The target is a PapB/FocB family fimbrial expression transcriptional regulator from Escherichia coli.

Target sequence: MDIQNRNKTYLNLLTSKHSMIYLSRGGVGHDHFWLLTELTSIRSEKMIRALYDYFVSGYLRSEICDMHGVSQSNLSLSIKKIQHTYKIVKALEHLN

Starting nanobody, numbered sequentially along the chain: QVQLQESGGGLVQPGGSLRLSCAASGRTFNILISSWFRQAPGKEREFVAVALKSRGMTFYADSVQGRFTVSRDDAKNTVYLQMNSLKPEDTAVYYCAIIQRDPDGVLGAYWGQGTQVTVSS

The two are predicted to dock like this:
């Protein structure tokens, strides 16, 4: 019980108490974005700034590709990596 | 597999300062997130501060912003919490916790046993 409560507290931090099963464009808080990104293998500064503009700032993928000089395919792949990490964290929240 | 040991807790008057330490030992690998939580009597455990390995980023609960500073010494596998301008409402057991990635890419979360901080006149 205590271990599960501690893990639930950590999971609440990582998810920012979102109720949705996926993250919407522009719908991710600043702190939440950085925590999720830390758990991925994404380390490119250019890509991370592009992902911030997608998840936090709410820019369209085409705008982001133009602003940051990233390909749409690499951006879409990296968006999926963040979404996958979020799905895993949300799934762990519902175990019990 | 990973042991976390908090230290530096104690009794202090309002306005005082304490520095907590949390040393990780055992099977430590790539510690991605180091954080502090606290639990006051009769309350649920709450987030206090977090330090990310990347970019030296830190985040704080609103109630401690500007008074507490979290930092990491990755060479020593140690995370610190400098607590200044302490208030009676900061009285709690303070827990450190980490998330690490092992060589197989598996994430694991680990918690310390806690250290008591009491702020009382």
């Amino acid at each position: 019980m205590d271990i599960q409560n501690r893990n639930k507290t950590y999971l609440n931090l990582l998810t920012s108490k979102h109720s949705m099963i996926y993250l919407s464009r522009g719908g991710v808080g600043h702190d939440h974005f950085w925590l999720l990104t830390e758990l991925t293998s994404i380390r490119s500064e250019k890509m991370i700034r592009a992902l911030y503009d997608y998840f936090v700032s709410g820019y369209l993928r085409s705008e982001i590709c133009d602003m940051h000089g990233v390909s749409q395919s690499n951006l879409s792949l990296s968006i999926k990596k963040i979404q996958h990490t979020y799905k895993i964290v949300k799934a762990l929240e519902h175990l019990n | 597999q990973v042991q976390l040991q908090e230290s530096g807790g104690g009794l202090v008057q309002p306005g005082g300062s304490l520095r907590l330490s949390c040393a990780a030992s055992g099977r430590t690998f790539n510690i991605l997130i180091s954080s502090w939580f606290r639990q006051a009597p009769g309350k649920e455990r709450e987030f206090v501060a977090v330090a990310l390995k990347s970019r030296g980023m830190t985040f704080y609960a609103d109630s401690v912003q500007g008074r507490f500073t979290v930092s990491r010494d990755d060479a020593k596998n140690t995370v610190y919490l400098q607590m200044n301008s302490l208030k009676p409402e900061d009285t709690a057991v303070y827990y450190c916790a980490i998330i690490q990635r092992d060589p197989d890419g598996v994430l694991g979360a680990y918690w310390g046993q806690g250290t008591q901080v009491t702020v009382s006149s």

Every structure and outcome here is a computed prediction, and none was measured.

The first design makes two substitutions in the binder, Ile33Ala in CDR1 and Arg101Leu in CDR3, and ranks far lower than the start, which remains the running best. Ile33 lies against target Tyr10, Leu35, Glu38 and Leu39, while Arg101 hydrogen-bonds to the backbone of Leu39. The variant cannot be placed reliably. Lost hydrophobic bulk or a lost hydrogen bond could be responsible, and the pair does not separate them.

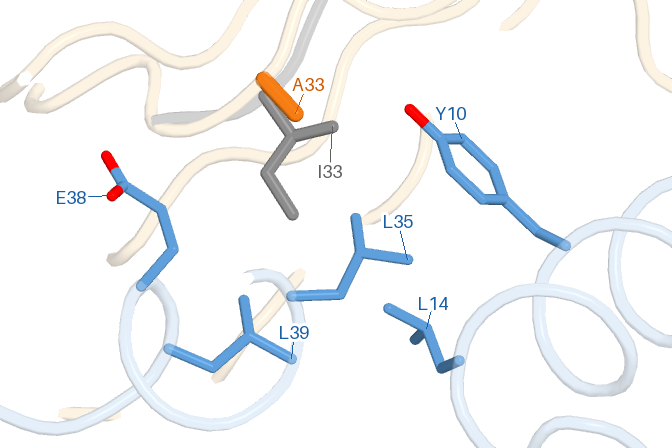
Ile33Ala laid onto the earlier pose near target Tyr10, Leu35, Glu38 and Leu39, with the old side chain gray, the new one orange and target residues blue. Throughout, dashed lines are the polar contacts of just the one model drawn; the text follows the consensus of the predictions, so the two can differ.

Phe59Ser in CDR2 with Ala97Ser in CDR3 is predicted to weaken binding greatly, and both are dropped. Binder Phe59 rests on target Asp31 and Trp34, and Ala97 on target Tyr10. No dependable complex emerges with the serines, plausibly because small polar groups are poor partners for the target's aromatic rings.

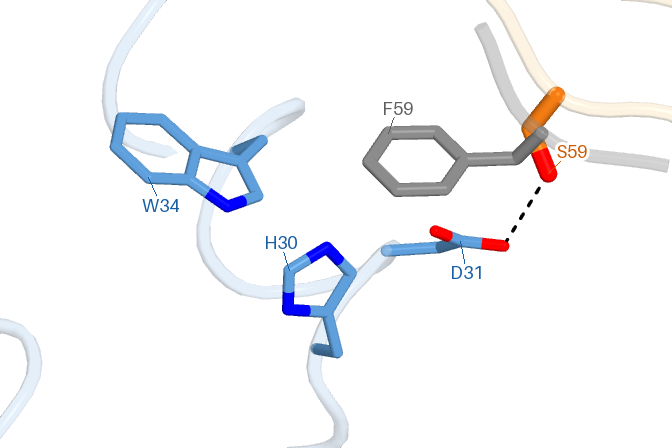
Phe59Ser with target His30, Asp31 and Trp34.

With Leu32Arg in CDR1, the design ranks higher and becomes the running best. The leucine only grazes target Glu38, Leu39 and Arg43, whereas the arginine lies along Glu38 and forms a salt bridge with it. That pairing seems to outweigh the nearby positive charge of Arg43. Elsewhere, binder Leu107 gains contact with target Ile88, while binder Ile33 loses Glu38 and binder Ser35 loses its hydrogen bond to target Tyr10.

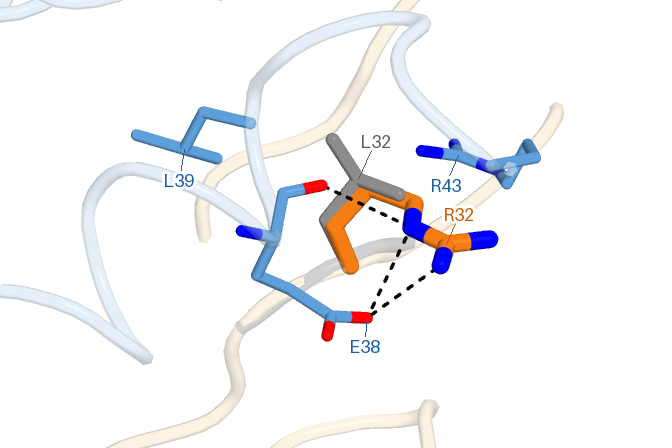
Leu32Arg with target Glu38, Leu39 and Arg43, the old binder laid onto the new pose.

Arg32Glu together with Arg101Tyr is predicted to bind far worse, so both arginines stay. The new contacts are uncertain, but glutamate cannot keep the salt bridge to target Glu38 and would probably repel it. Tyrosine may also fail to replace the hydrogen bond to the backbone of target Leu39.

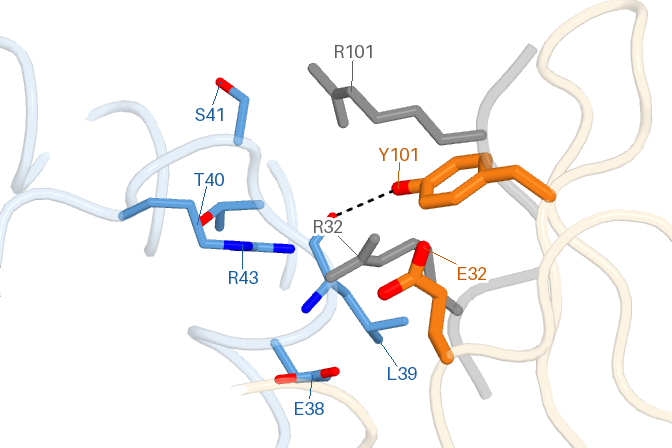
Arg32Glu and Arg101Tyr with target Glu38, Leu39, Thr40, Ser41 and Arg43.

Arg55Ser in CDR2 ranks lower and is not kept. Serine still touches target Trp34, but the salt bridge to target Glu45 disappears. Binder Ile33 regains target Glu38 and binder Ser54 gains a hydrogen bond to target Arg43, apparently too little to repay the lost charge pair.

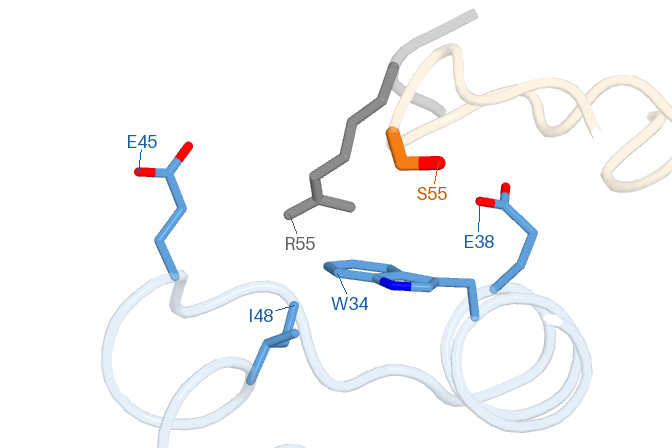
Arg55Ser with target Trp34, Glu38, Glu45 and Ile48.

A design carrying Lys53Leu and Phe59Tyr ranks far lower and is discarded. Binder Lys53 hydrogen-bonds to target Glu38 through its backbone, which leucine could in principle also do. Tyrosine adds a hydroxyl to the ring that meets target Asp31 and Trp34. Without a trustworthy model of the complex, neither substitution can be singled out.

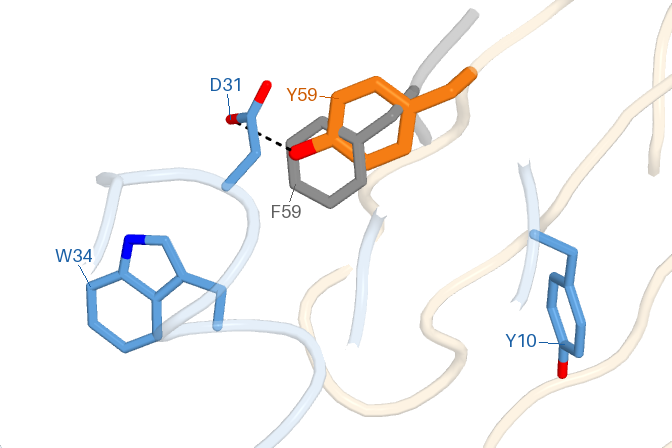
Phe59Tyr with target Tyr10, Asp31 and Trp34.

On its own, Phe59Leu is predicted to weaken binding, so phenylalanine stays. Leucine keeps target Asp31 and reaches target Leu35 but leaves Trp34, and binder Ile33 loses its own contact with Leu35. An aromatic ring probably suits the flat tryptophan better than a branched aliphatic chain does.

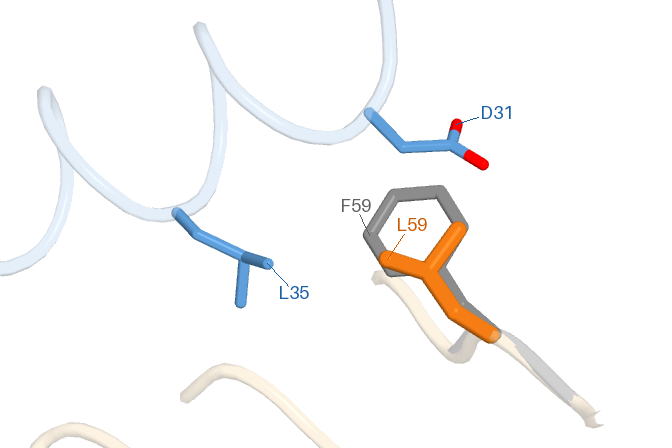
Phe59Leu with target Asp31 and Leu35, the old binder laid onto the new pose.

Leu52Lys in CDR2 ranks far below the running best and is rejected. The leucine sits against target Trp34 and Glu38, while the lysine variant finds no convincing position. A nearby glutamate might seem to invite a positive charge, but this spot appears to need nonpolar packing.

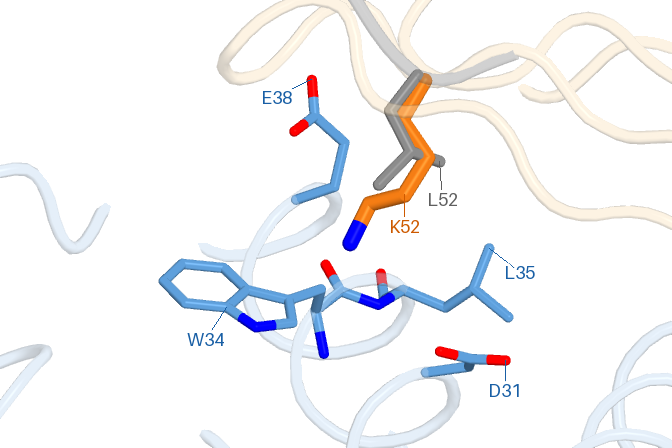
Leu52Lys laid onto the earlier pose, with target Asp31, Trp34, Leu35 and Glu38.

Combining Ile33Met with Ser54Pro gives much worse predicted binding, and neither is retained. In the running best, Ile33 touches target Leu35 and Leu39, and Ser54 hydrogen-bonds to target Glu38 through both backbone and side chain. The variant's placement is unresolved. Proline has neither an amide hydrogen nor a hydroxyl, making it a likely cause, though methionine may contribute.

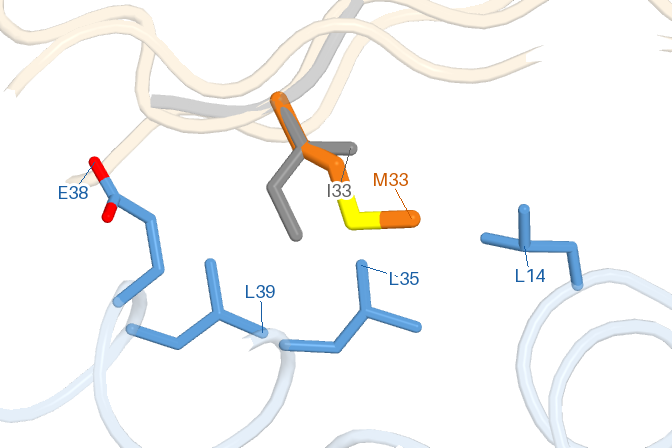
Ile33Met laid onto the earlier pose, with target Leu14, Leu35, Glu38 and Leu39.

Phe59His is predicted to bind far worse and is set aside. No reliable arrangement replaces the phenylalanine's contacts with target Asp31 and Trp34. Histidine is aromatic but more polar, and it fares worse than leucine, which suggests that hydrophobicity matters here even more than having a ring.

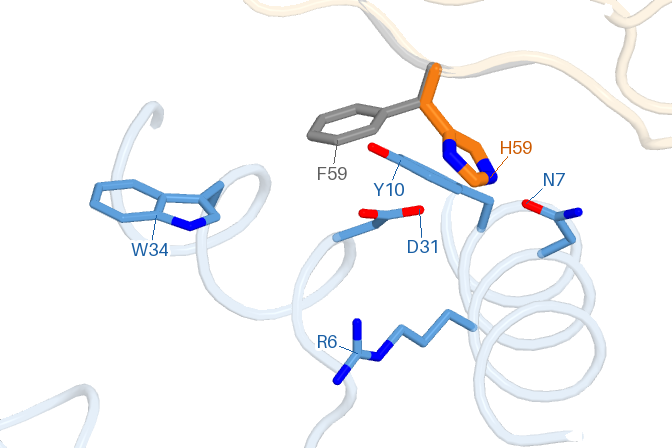
Phe59His laid onto the earlier pose, with target residues including Asp31 and Trp34.

Ser35Ala in CDR1 ranks lower, leaving the running best unchanged. At this stage neither serine nor alanine holds a steady contact with the target, so the contacts do not explain the result.

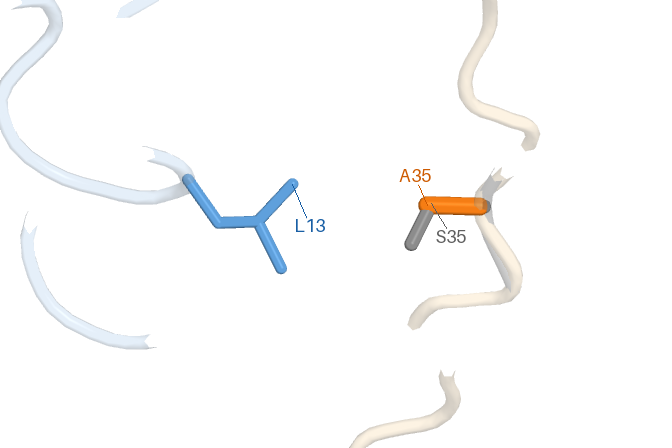
Ser35Ala with target Leu13, the old binder laid onto the new pose.

Ala109Leu in CDR3 is predicted to strengthen binding and is carried forward alongside Arg32. Alanine touches target Leu92, whereas leucine settles against target Asn7 and Tyr10. Binder Ser35 again touches and hydrogen-bonds to Tyr10, and binder Ile33 recovers target Glu38. The larger side chain probably improves the fit around the tyrosine.

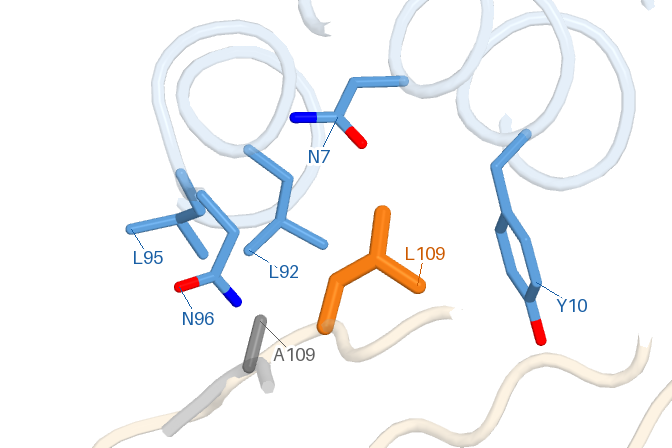
Ala109Leu with target Asn7, Tyr10, Leu92, Leu95 and Asn96.

Adding Phe29Ser in CDR1 and Arg101His produces a design that ranks higher and takes over as the running best. Binder position 29 has no lasting target contact before or after, and histidine preserves the hydrogen bond to the backbone of target Leu39. Binder Arg32 now touches Leu39, and framework Phe37 reaches target Leu13. The gain may be indirect and cannot be assigned to either substitution.

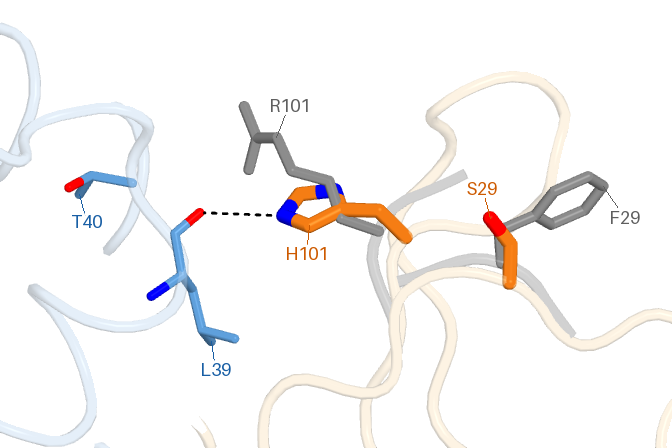
Phe29Ser and Arg101His with target Leu39 and Thr40.

Thr28Ile with Ile33Leu, both in CDR1, is predicted to bind better, and both join the running best. Binder position 28 makes no steady contact in either form. Leu33 meets target Leu35, Glu38 and Leu39 just as isoleucine does, while binder Phe59 gains Leu35. The different branching may ease packing, although its effect is not isolated.

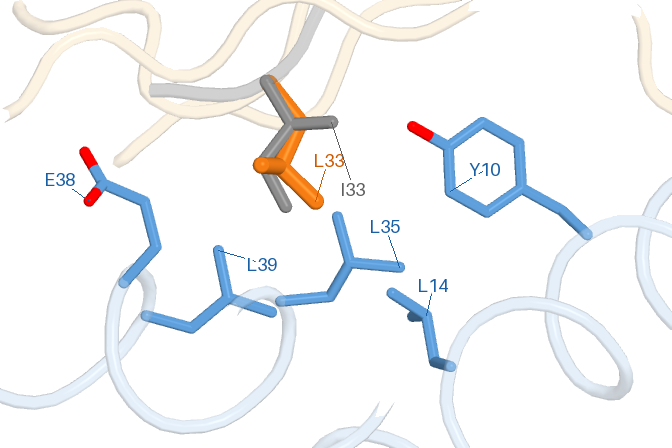
Ile33Leu with target Tyr10, Leu14, Leu35, Glu38 and Leu39.

Gln100Asp in CDR3 is predicted to weaken binding, so glutamine remains. Neither residue engages the target steadily, but neighboring binder His101 loses its hydrogen bond to the backbone of target Leu39. The new charge may disturb the loop.

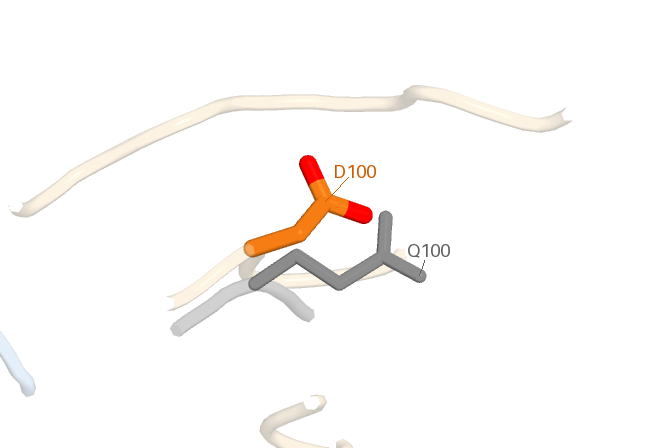
Gln100Asp, with no target residue close enough to be drawn.

Ser54Thr ranks about level with the running best and is not adopted. Threonine keeps the backbone and side-chain hydrogen bonds to target Glu38 and also presses against it. The hydrogen bonds seem to be what counts, with the extra methyl group adding little.

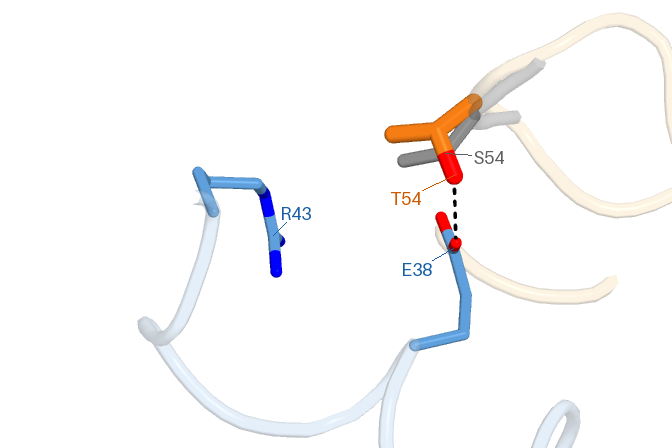
Ser54Thr with target Glu38 and Arg43.

The best design overall carries Thr28Ile, Phe29Ser, Leu32Arg, Ile33Leu, Arg101His and Ala109Leu. It ranks far higher than the start, and its interface is predicted with confidence.

Final sequence: QVQLQESGGGLVQPGGSLRLSCAASGRISNIRLSSWFRQAPGKEREFVAVALKSRGMTFYADSVQGRFTVSRDDAKNTVYLQMNSLKPEDTAVYYCAIIQHDPDGVLGLYWGQGTQVTVSS

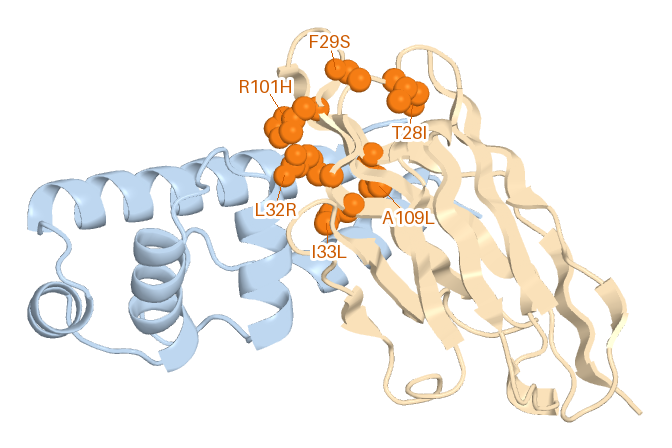
The whole final complex, with the target pale blue, the binder pale orange and side chains that differ from the start as orange spheres.

The predictions favor a binder that covers this target's hydrophobic helical surface and pairs with its glutamates. Binder Leu33, Leu52 and Phe59 together cover target Trp34, Leu35 and Leu39, and these positions appear to need sizable nonpolar side chains, with phenylalanine the best of those tried at 59. Around target Tyr10, leucine is preferred to alanine at binder position 109, and serine to alanine at 35. Binder Phe37, Ala97, Ile99 and Trp111 also surround that tyrosine, though none is varied alone.

For polar contacts, the predictions favor arginine at binder positions 32 and 55, facing target Glu38 and Glu45. They also favor serine or threonine at 54 to hydrogen-bond with Glu38, and a donor such as histidine or arginine at 101 for the backbone of target Leu39. The single substitutions to avoid are lysine at 52, histidine or leucine at 59, serine at 55, alanine at 35 and aspartate at 100. Alanine at 33, glutamate at 32 and proline at 54 also look unfavorable, but that evidence comes only from paired substitutions.